# Designing a minibinder against the sheet face of TssJ

The site on TssJ, a type VI secretion system lipoprotein from Photobacterium swingsii, posed a problem of mixed chemistry. Its strands exposed aromatic and aliphatic side chains among polar and charged ones, so a binder had to cover a greasy surface without stranding the charges beside it.

Target sequence: MKKWLNALLMASSLTGCVVYPTERVYLQPIIHTATSNTAASELVASQSCGYHAAKYDGLKQTLSDSTMTVFPSYVEDEPLSFTLVARSSVADSADALQMKENIRVVINDDKSSVYPFAVVQIFERRQGEVISRWYKAEIEVPAKNVRSLGIYVKPFMKMDTSGAEPAEIEFNFEKAAVSDIYYGSINC

Starting binder, 63 residues: MLDKKLDVTEEEAEEILEELYKRDGKDIEVIGNDDDIAIIWNKKENEAYVKYDGVLYIKKFDN

Co-folded model of the target and the binder:
């Protein structure tokens, strides 16, 4: 095992690629198995190609005609942040997912705490009847103070006049430190 | 709506994204990456680079 790792590092140096051993500290996804009342969450690979063992740092859940994916971003000396990708087949409504009102954040299992946070829509892509929206959120808490993160999202869906609020879907993460290899190239 | 379309070829757009990616994990974060789209968040400048359908855009955010 260690001989293979050393050989990999030497080969990468000879080709000019940068591959180095490191430790990734990140918010590791916590998978939920399906129950009678909830669907299972799915691991999602990072949108970045840097890490190998910690490559799966997102969670996806599908509800009806909507898909929500959450990627936490952990940088020790910065506020905690995350990316939310919302995909829906519902008719176009530019304000259907109202950022802050549809997102609830729980830090360190402390449901009584309220952390100010900001959300901005980065981009919206339309492909036929499918709308994808990318959001970036920043939470006013130092990332290093976070041991666990719960994110609760009301899914985007076309609401009728029933008055019922949509069910929240839950994304859970816990801080972890893992030994990894960083691939410092744009090509995965 | 994106703020600015860059007047670059697709090859130049890829070079710009490759240069940004060197700072991935620092002040750069890839937040979207699919066959037809790449979205790179630049925290330092509070802006996003979006390559969509071969065209590169920059969207600048206030706070």
């Amino acid at each position: 095992m260690k001989k293979w790792l050393n050989a990999l590092l030497m080969a990468s140096s000879l080709t000019g690629c940068v591959v180095y051993p490191t430790e990734r500290v990140y918010l590791q996804p916590i998978i939920h198995t399906a129950t009678s009342n909830t669907a299972a969450s799915e691991l999602v690979a990072s949108q970045s190609c840097g890490y190998h063992a910690a490559k799966y740092d997102g969670l996806k859940q599908t509800l009806s005609d909507s898909t929500m994916t959450v990627f936490p971003s952990y940088v020790e000396d910065e506020p905690l942040s995350f990316t939310l990708v919302a995909r829906s087949s519902v008719a176009d409504s530019a304000d259907a997912l109202q950022m802050k009102e549809n997102i609830r954040v729980v830090i360190n299992d402390d449901k009584s705490s309220v952390y100010p946070f900001a959300v901005v829509q980065i981009f919206e892509r339309r492909q036929g009847e499918v709308i994808s929206r990318w959001y970036k959120a920043e939470i006013e808490v130092p990332a290093k103070n976070v041991r666990s993160l719960g994110i609760y999202v009301k899914p985007f869906m076309k609401m009728d006049t029933s008055g019922a609020e949509p069910a929240e879907i839950e994304f859970n993460f816990e801080k972890a430190a893992v030994s990894d290899i960083y691939y410092g190239s744009i090509n995965c | 709506m994106l703020d600015k379309k860059l007047d670059v070829t697709e090859e130049e757009a890829e070079e710009i994204l490759e240069e940004l990616y060197k700072r991935d994990g620092k002040d750069i974060e890839v937040i979207g990456n699919d066959d037809d789209i790449a979205i790179i968040w630049n925290k330092k400048e509070n802006e996003a680079y979006v390559k969509y359908d071969g065209v590169l855009y920059i969207k600048k955010f206030d706070n």

Every structure and outcome here was predicted by a model, and binding was never measured. Each trial made its replacements in the incumbent, the highest-ranked design up to that point, and was compared with it.

## 1. Y21→M, G32→E and I37→L

With Y21→M, G32→E and I37→L, computed binding went up. On binder strand 2, glycine had only grazed target Q47 and W134, whereas glutamate formed a salt bridge with target R87 and both hydrogen-bonded to W134 and lay against it. On strand 3, leucine kept isoleucine's contacts with target F123, R125 and W134. In helix 1, methionine gave up tyrosine's hold on target G50, S185 and I186, and strand 2 also shed some contacts. The glutamate was the likeliest source of the gain, though it was not tested alone. This design became the incumbent.

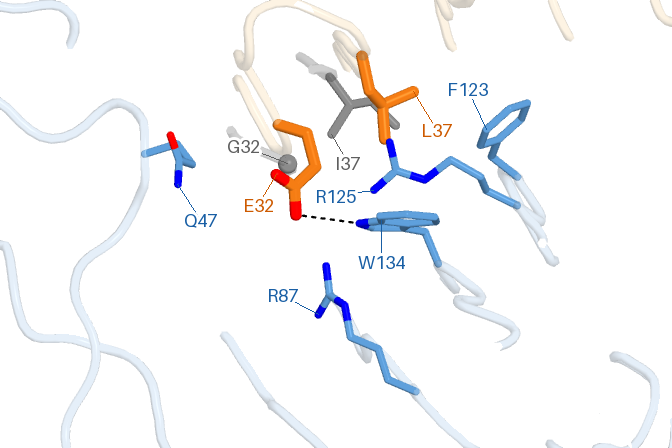
I37→L and G32→E near target R87, F123, R125 and W134, with old side chains gray, new ones orange and target residues blue. Here and below, any dashes link polar atoms that lie close in one sampled model; the discussion ignores those that don't recur across predictions.

## 2. G25→N, Y52→W and F61→T

The design carrying G25→N, Y52→W and F61→T ranked lower. Tyrosine on binder strand 4 had rested against target F123 and R125, but tryptophan kept only R125. On strand 5, the small, polar threonine scarcely reached target V120, which phenylalanine had covered. The loop asparagine merely brushed target V75. Thinner hydrophobic coverage probably explained the decline.

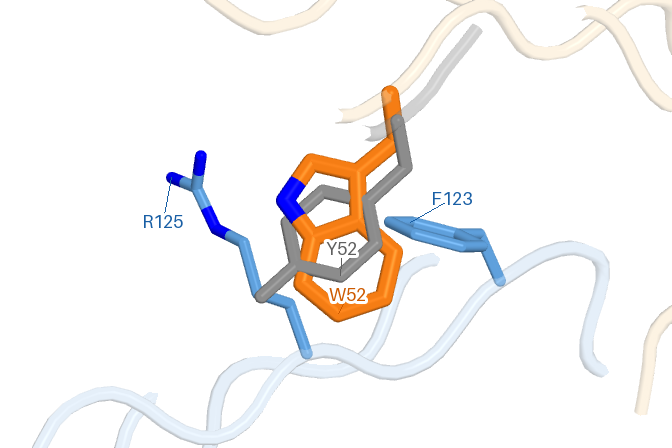
Y52→W beside target F123 and R125.

## 3. E32→K, I39→V and V50→L

Computed binding went down sharply with E32→K, I39→V and V50→L. The binder could not be placed reliably, so its new contacts were unknown. Lysine reversed a charge that had paired with target R87, making repulsion plausible. The other replacements resized side chains that had fitted against target F123.

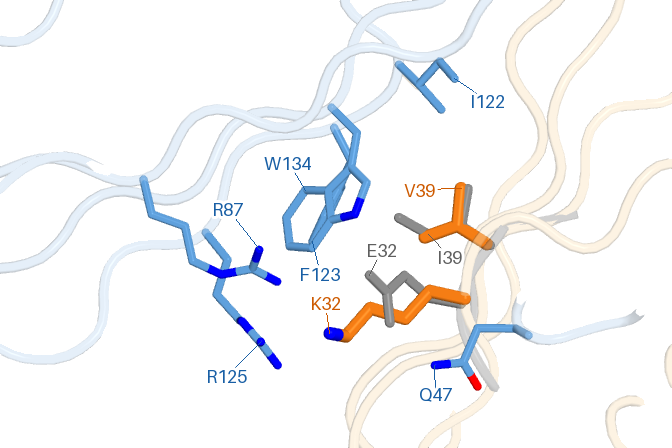
E32→K and I39→V laid onto the earlier design's pose, near target R87, F123 and W134.

## 4. I31→S and F61→V

Together, I31→S and F61→V ranked far lower. Isoleucine on binder strand 2 had pressed against target T83, which serine hardly touched, while valine still met target V120. The binder shifted, losing the hydrogen bond from its E32 to target W134 and the salt bridge from its K43 to target E78. The larger nonpolar side chains may have helped hold it in position.

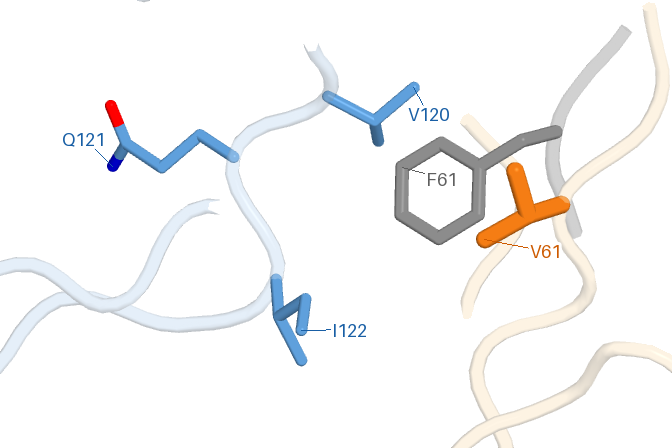
F61→V beside target V120, Q121 and I122.

## 5. G25→A and K43→F

G25→A and K43→F left computed binding essentially unchanged. Both sat in binder loops. Phenylalanine exchanged lysine's salt bridge with target E78 for packing against target S73 and V75, and alanine just reached target Y182. Other contacts came and went, suggesting a roughly even trade. The incumbent stayed.

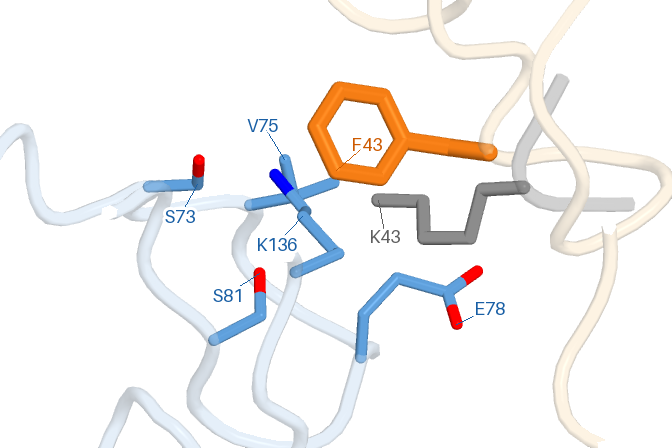
K43→F among target S73, V75 and E78.

## 6. M21→Y, I31→Y and E32→Q

After M21→Y, I31→Y and E32→Q, computed binding went down steeply. The restored helix tyrosine hydrogen-bonded to target S48 and the backbone of C49 and G50, and binder Y31 lay against target T83 and I122. Glutamine preserved the contacts with target W134 but, being neutral, lost the salt bridge to R87. Binder E29 also lost its bridge to target K136, and binder F61 left target V120. These losses apparently outweighed the added contacts.

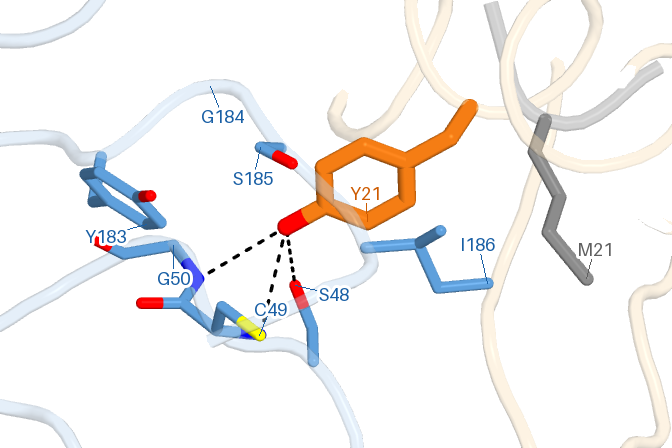
M21→Y near target S48, C49, G50, S185 and I186.

## 7. N33→D and W41→F

The pair N33→D and W41→F ranked far lower. Tryptophan on binder strand 3 had spanned target I122 and K136, while the smaller phenylalanine reached only K136. On strand 2, aspartate skimmed target Q47 as asparagine had. Lost cover over I122 was a plausible cause, although the added negative charge could not be excluded.

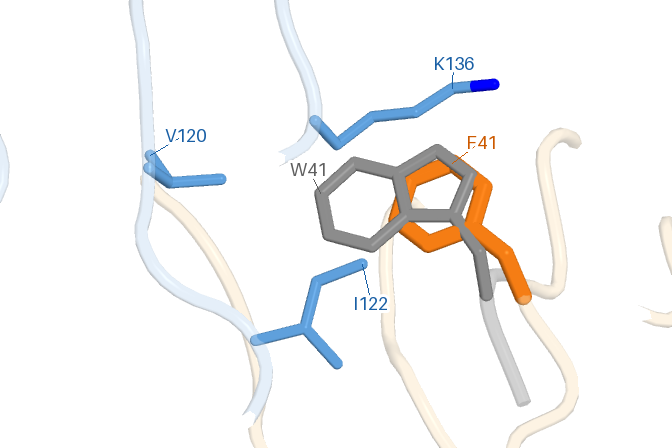
W41→F beside target V120, I122 and K136.

## 8. D3→E and D27→G

The pair D3→E and D27→G ranked higher. Neither position, in binder strand 1 and a loop respectively, made lasting contact with the target before or after. Binder K43 gained a hydrogen bond to the backbone of target P79. Glycine may have let the loop relax, but the contacts did not clearly explain the result. Both replacements were carried into the new incumbent.

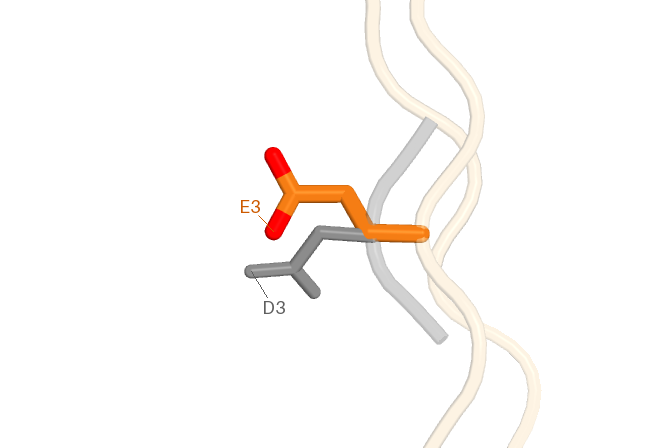
D3→E, with no target residue close enough to be drawn.

## 9. I31→V and E32→N

Shortening adjacent strand 2 residues through I31→V and E32→N sent computed binding down. Valine met target I122 and W134 instead of T83. Asparagine still leaned on W134 but no longer hydrogen-bonded to it, perhaps for lack of reach. New polar contacts elsewhere evidently did not compensate.

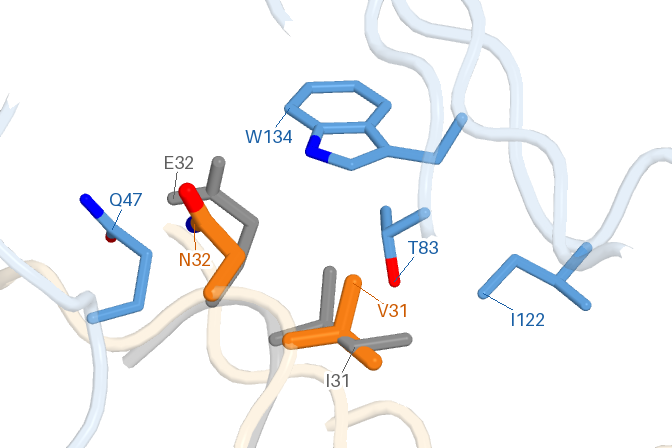
I31→V and E32→N near target Q47, T83, I122 and W134.

## 10. D36→Y, A48→E and V50→I

With D36→Y, A48→E and V50→I, the design ranked far lower, and no dependable binding arrangement emerged. Tyrosine removed a loop charge that had paired with target R125. On binder strand 4, glutamate introduced a charge where alanine had bordered the nonpolar target I122, and isoleucine added bulk where valine had met target F123. Any of these could have spoiled the fit.

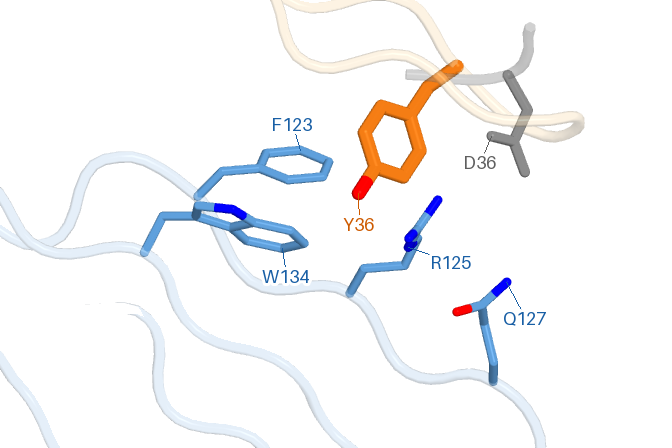
D36→Y laid onto the earlier design's pose, near target F123, R125 and Q127.

## 11. D24→Y and Y52→L

Computed binding went down with D24→Y and Y52→L. The loop aspartate had rested on target S48, but tyrosine found no stable partner. Leucine only grazed target F123 and R125, suggesting that tyrosine's flat ring better suited that aromatic and cationic pair.

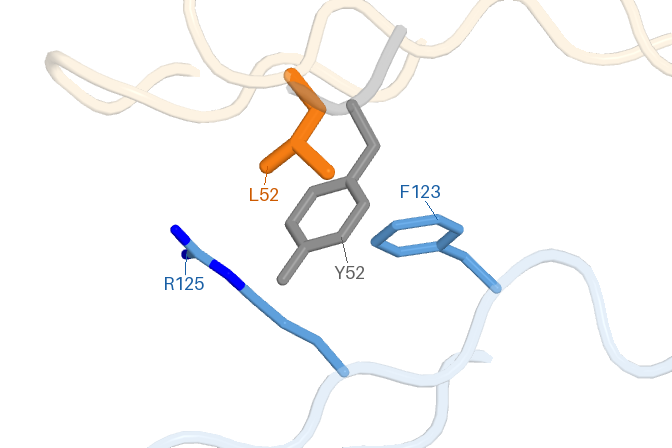
Y52→L beside target F123 and R125.

## 12. E29→R, L37→W and F61→W

The combination of E29→R, L37→W and F61→W ranked far lower. Glutamate on binder strand 2 had hydrogen-bonded to target T83 and paired with target K136. In a shifted complex, arginine instead engaged target S46, D57 and F71, close to the positive target R24. Binder W37 kept leucine's partners, and binder W61 reached target V120, I122 and K136, but binder W41 lost I122. Charge reversal, extra bulk or both probably displaced the binder.

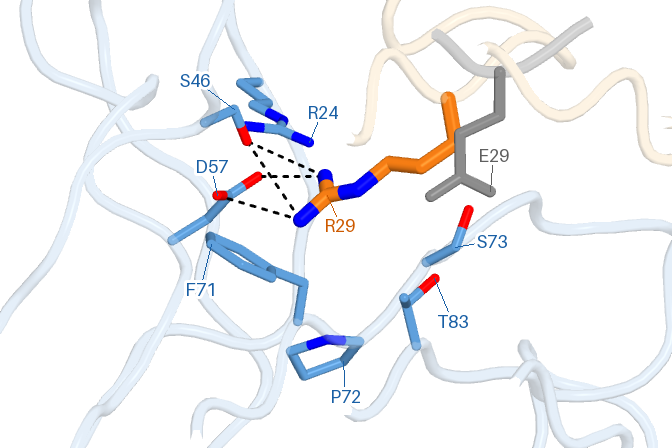
E29→R among target R24, S46, D57, F71 and T83.

## 13. I31→V and I39→V

I31→V and I39→V drove computed binding far down. Each removed just one carbon, yet binder position 31 largely withdrew from target T83, and position 39, on strand 3, no longer covered target F123 and W134. Since I31→V had accompanied a milder decline in trial 9, the loss over the aromatic pair may have mattered more.

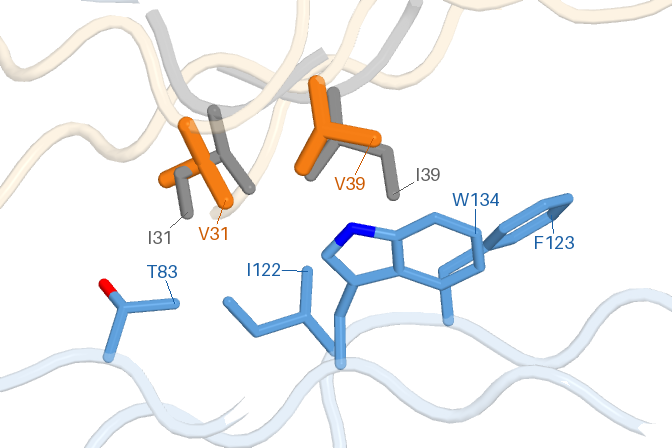
I31→V and I39→V near target T83, I122, F123 and W134.

## 14. E29→A, L37→M and F61→N

Introducing E29→A, L37→M and F61→N gave a design that ranked far lower. Alanine could not bond with target T83 or K136, methionine kept target F123 and W134 but lost R125, and asparagine abandoned target V120. The binder moved, bringing its helix against target G184 and I186, probably because several anchors on the sheet had weakened together.

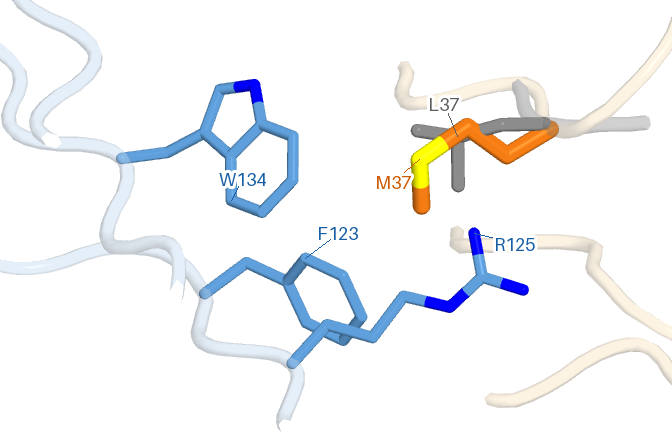
L37→M near target F123, R125 and W134, with the old binder laid onto the new pose.

## 15. E32→R and F61→M

Computed binding went down heavily after E32→R and F61→M. Arginine hydrogen-bonded to the backbone of target A45, giving up glutamate's contacts with target W134. Methionine met target I122 rather than V120 and Q121, and the binder changed position. As in trial 3, a positive charge at binder position 32 seemed poorly suited, though neither trial isolated it.

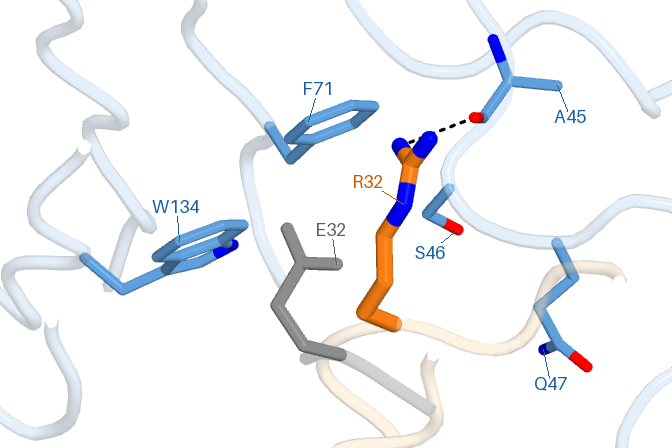
E32→R near target A45, Q47 and W134.

## 16. E29→D and E32→D

The charge-preserving replacements E29→D and E32→D ranked lower. Binder D29 retained the salt bridge to target K136 and hydrogen-bonded to target S73 instead of T83. Binder D32 lost the hydrogen bond to target W134 and made only glancing contact. Length therefore appeared to matter as well as charge.

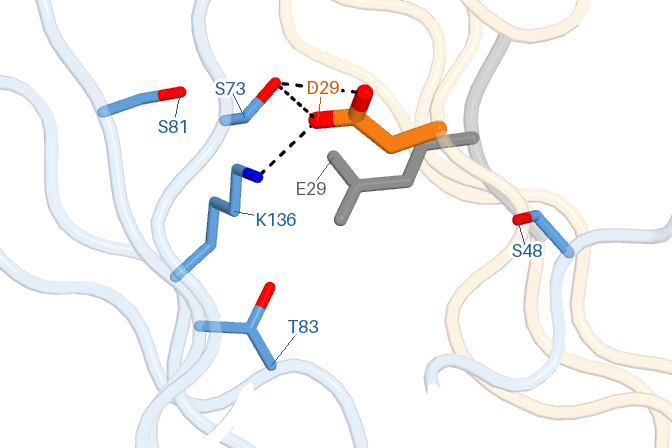
E29→D among target S73, T83 and K136.

## The final design and what the target favored

The best design came from trial 8 and carried D3→E, Y21→M, D27→G, G32→E and I37→L. It ranked far higher than the start, and its interface was predicted with confidence.

Final sequence: MLEKKLDVTEEEAEEILEELMKRDGKGIEVIENDDDLAIIWNKKENEAYVKYDGVLYIKKFDN

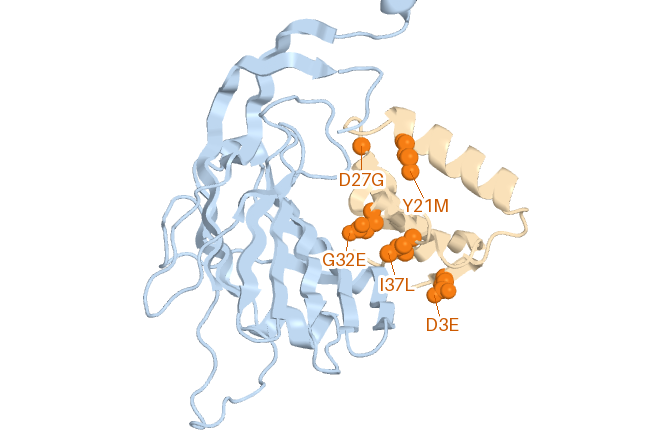
The whole final complex, with the target pale blue, the binder pale orange and side chains that differ from the start as orange spheres.

The predictions favored a closely fitted hydrophobic sheet, although individual preferences remained inferences because replacements always came in groups. Binder L37, I39 and V50 supplied aliphatic cover for target F123, with the first two also meeting W134, and binder I31 sat against target T83. Aromatic residues completed the surface: binder W41 on target I122 and K136, binder Y52 on target F123 and R125, and binder F61 on target V120 and Q121.

Around that patch, the predictions favored glutamate's reach at binder positions 29 and 32, toward target K136 and W134 respectively. Binder D36 paired with target R125, while binder position 43 seemed to accept either a salt-bridging lysine or a packing phenylalanine. The predictions argued against positive or shortened side chains at binder positions 29 and 32, trimming the central isoleucines, exchanging the sheet's aromatics, and gaining helix contacts at the sheet's expense.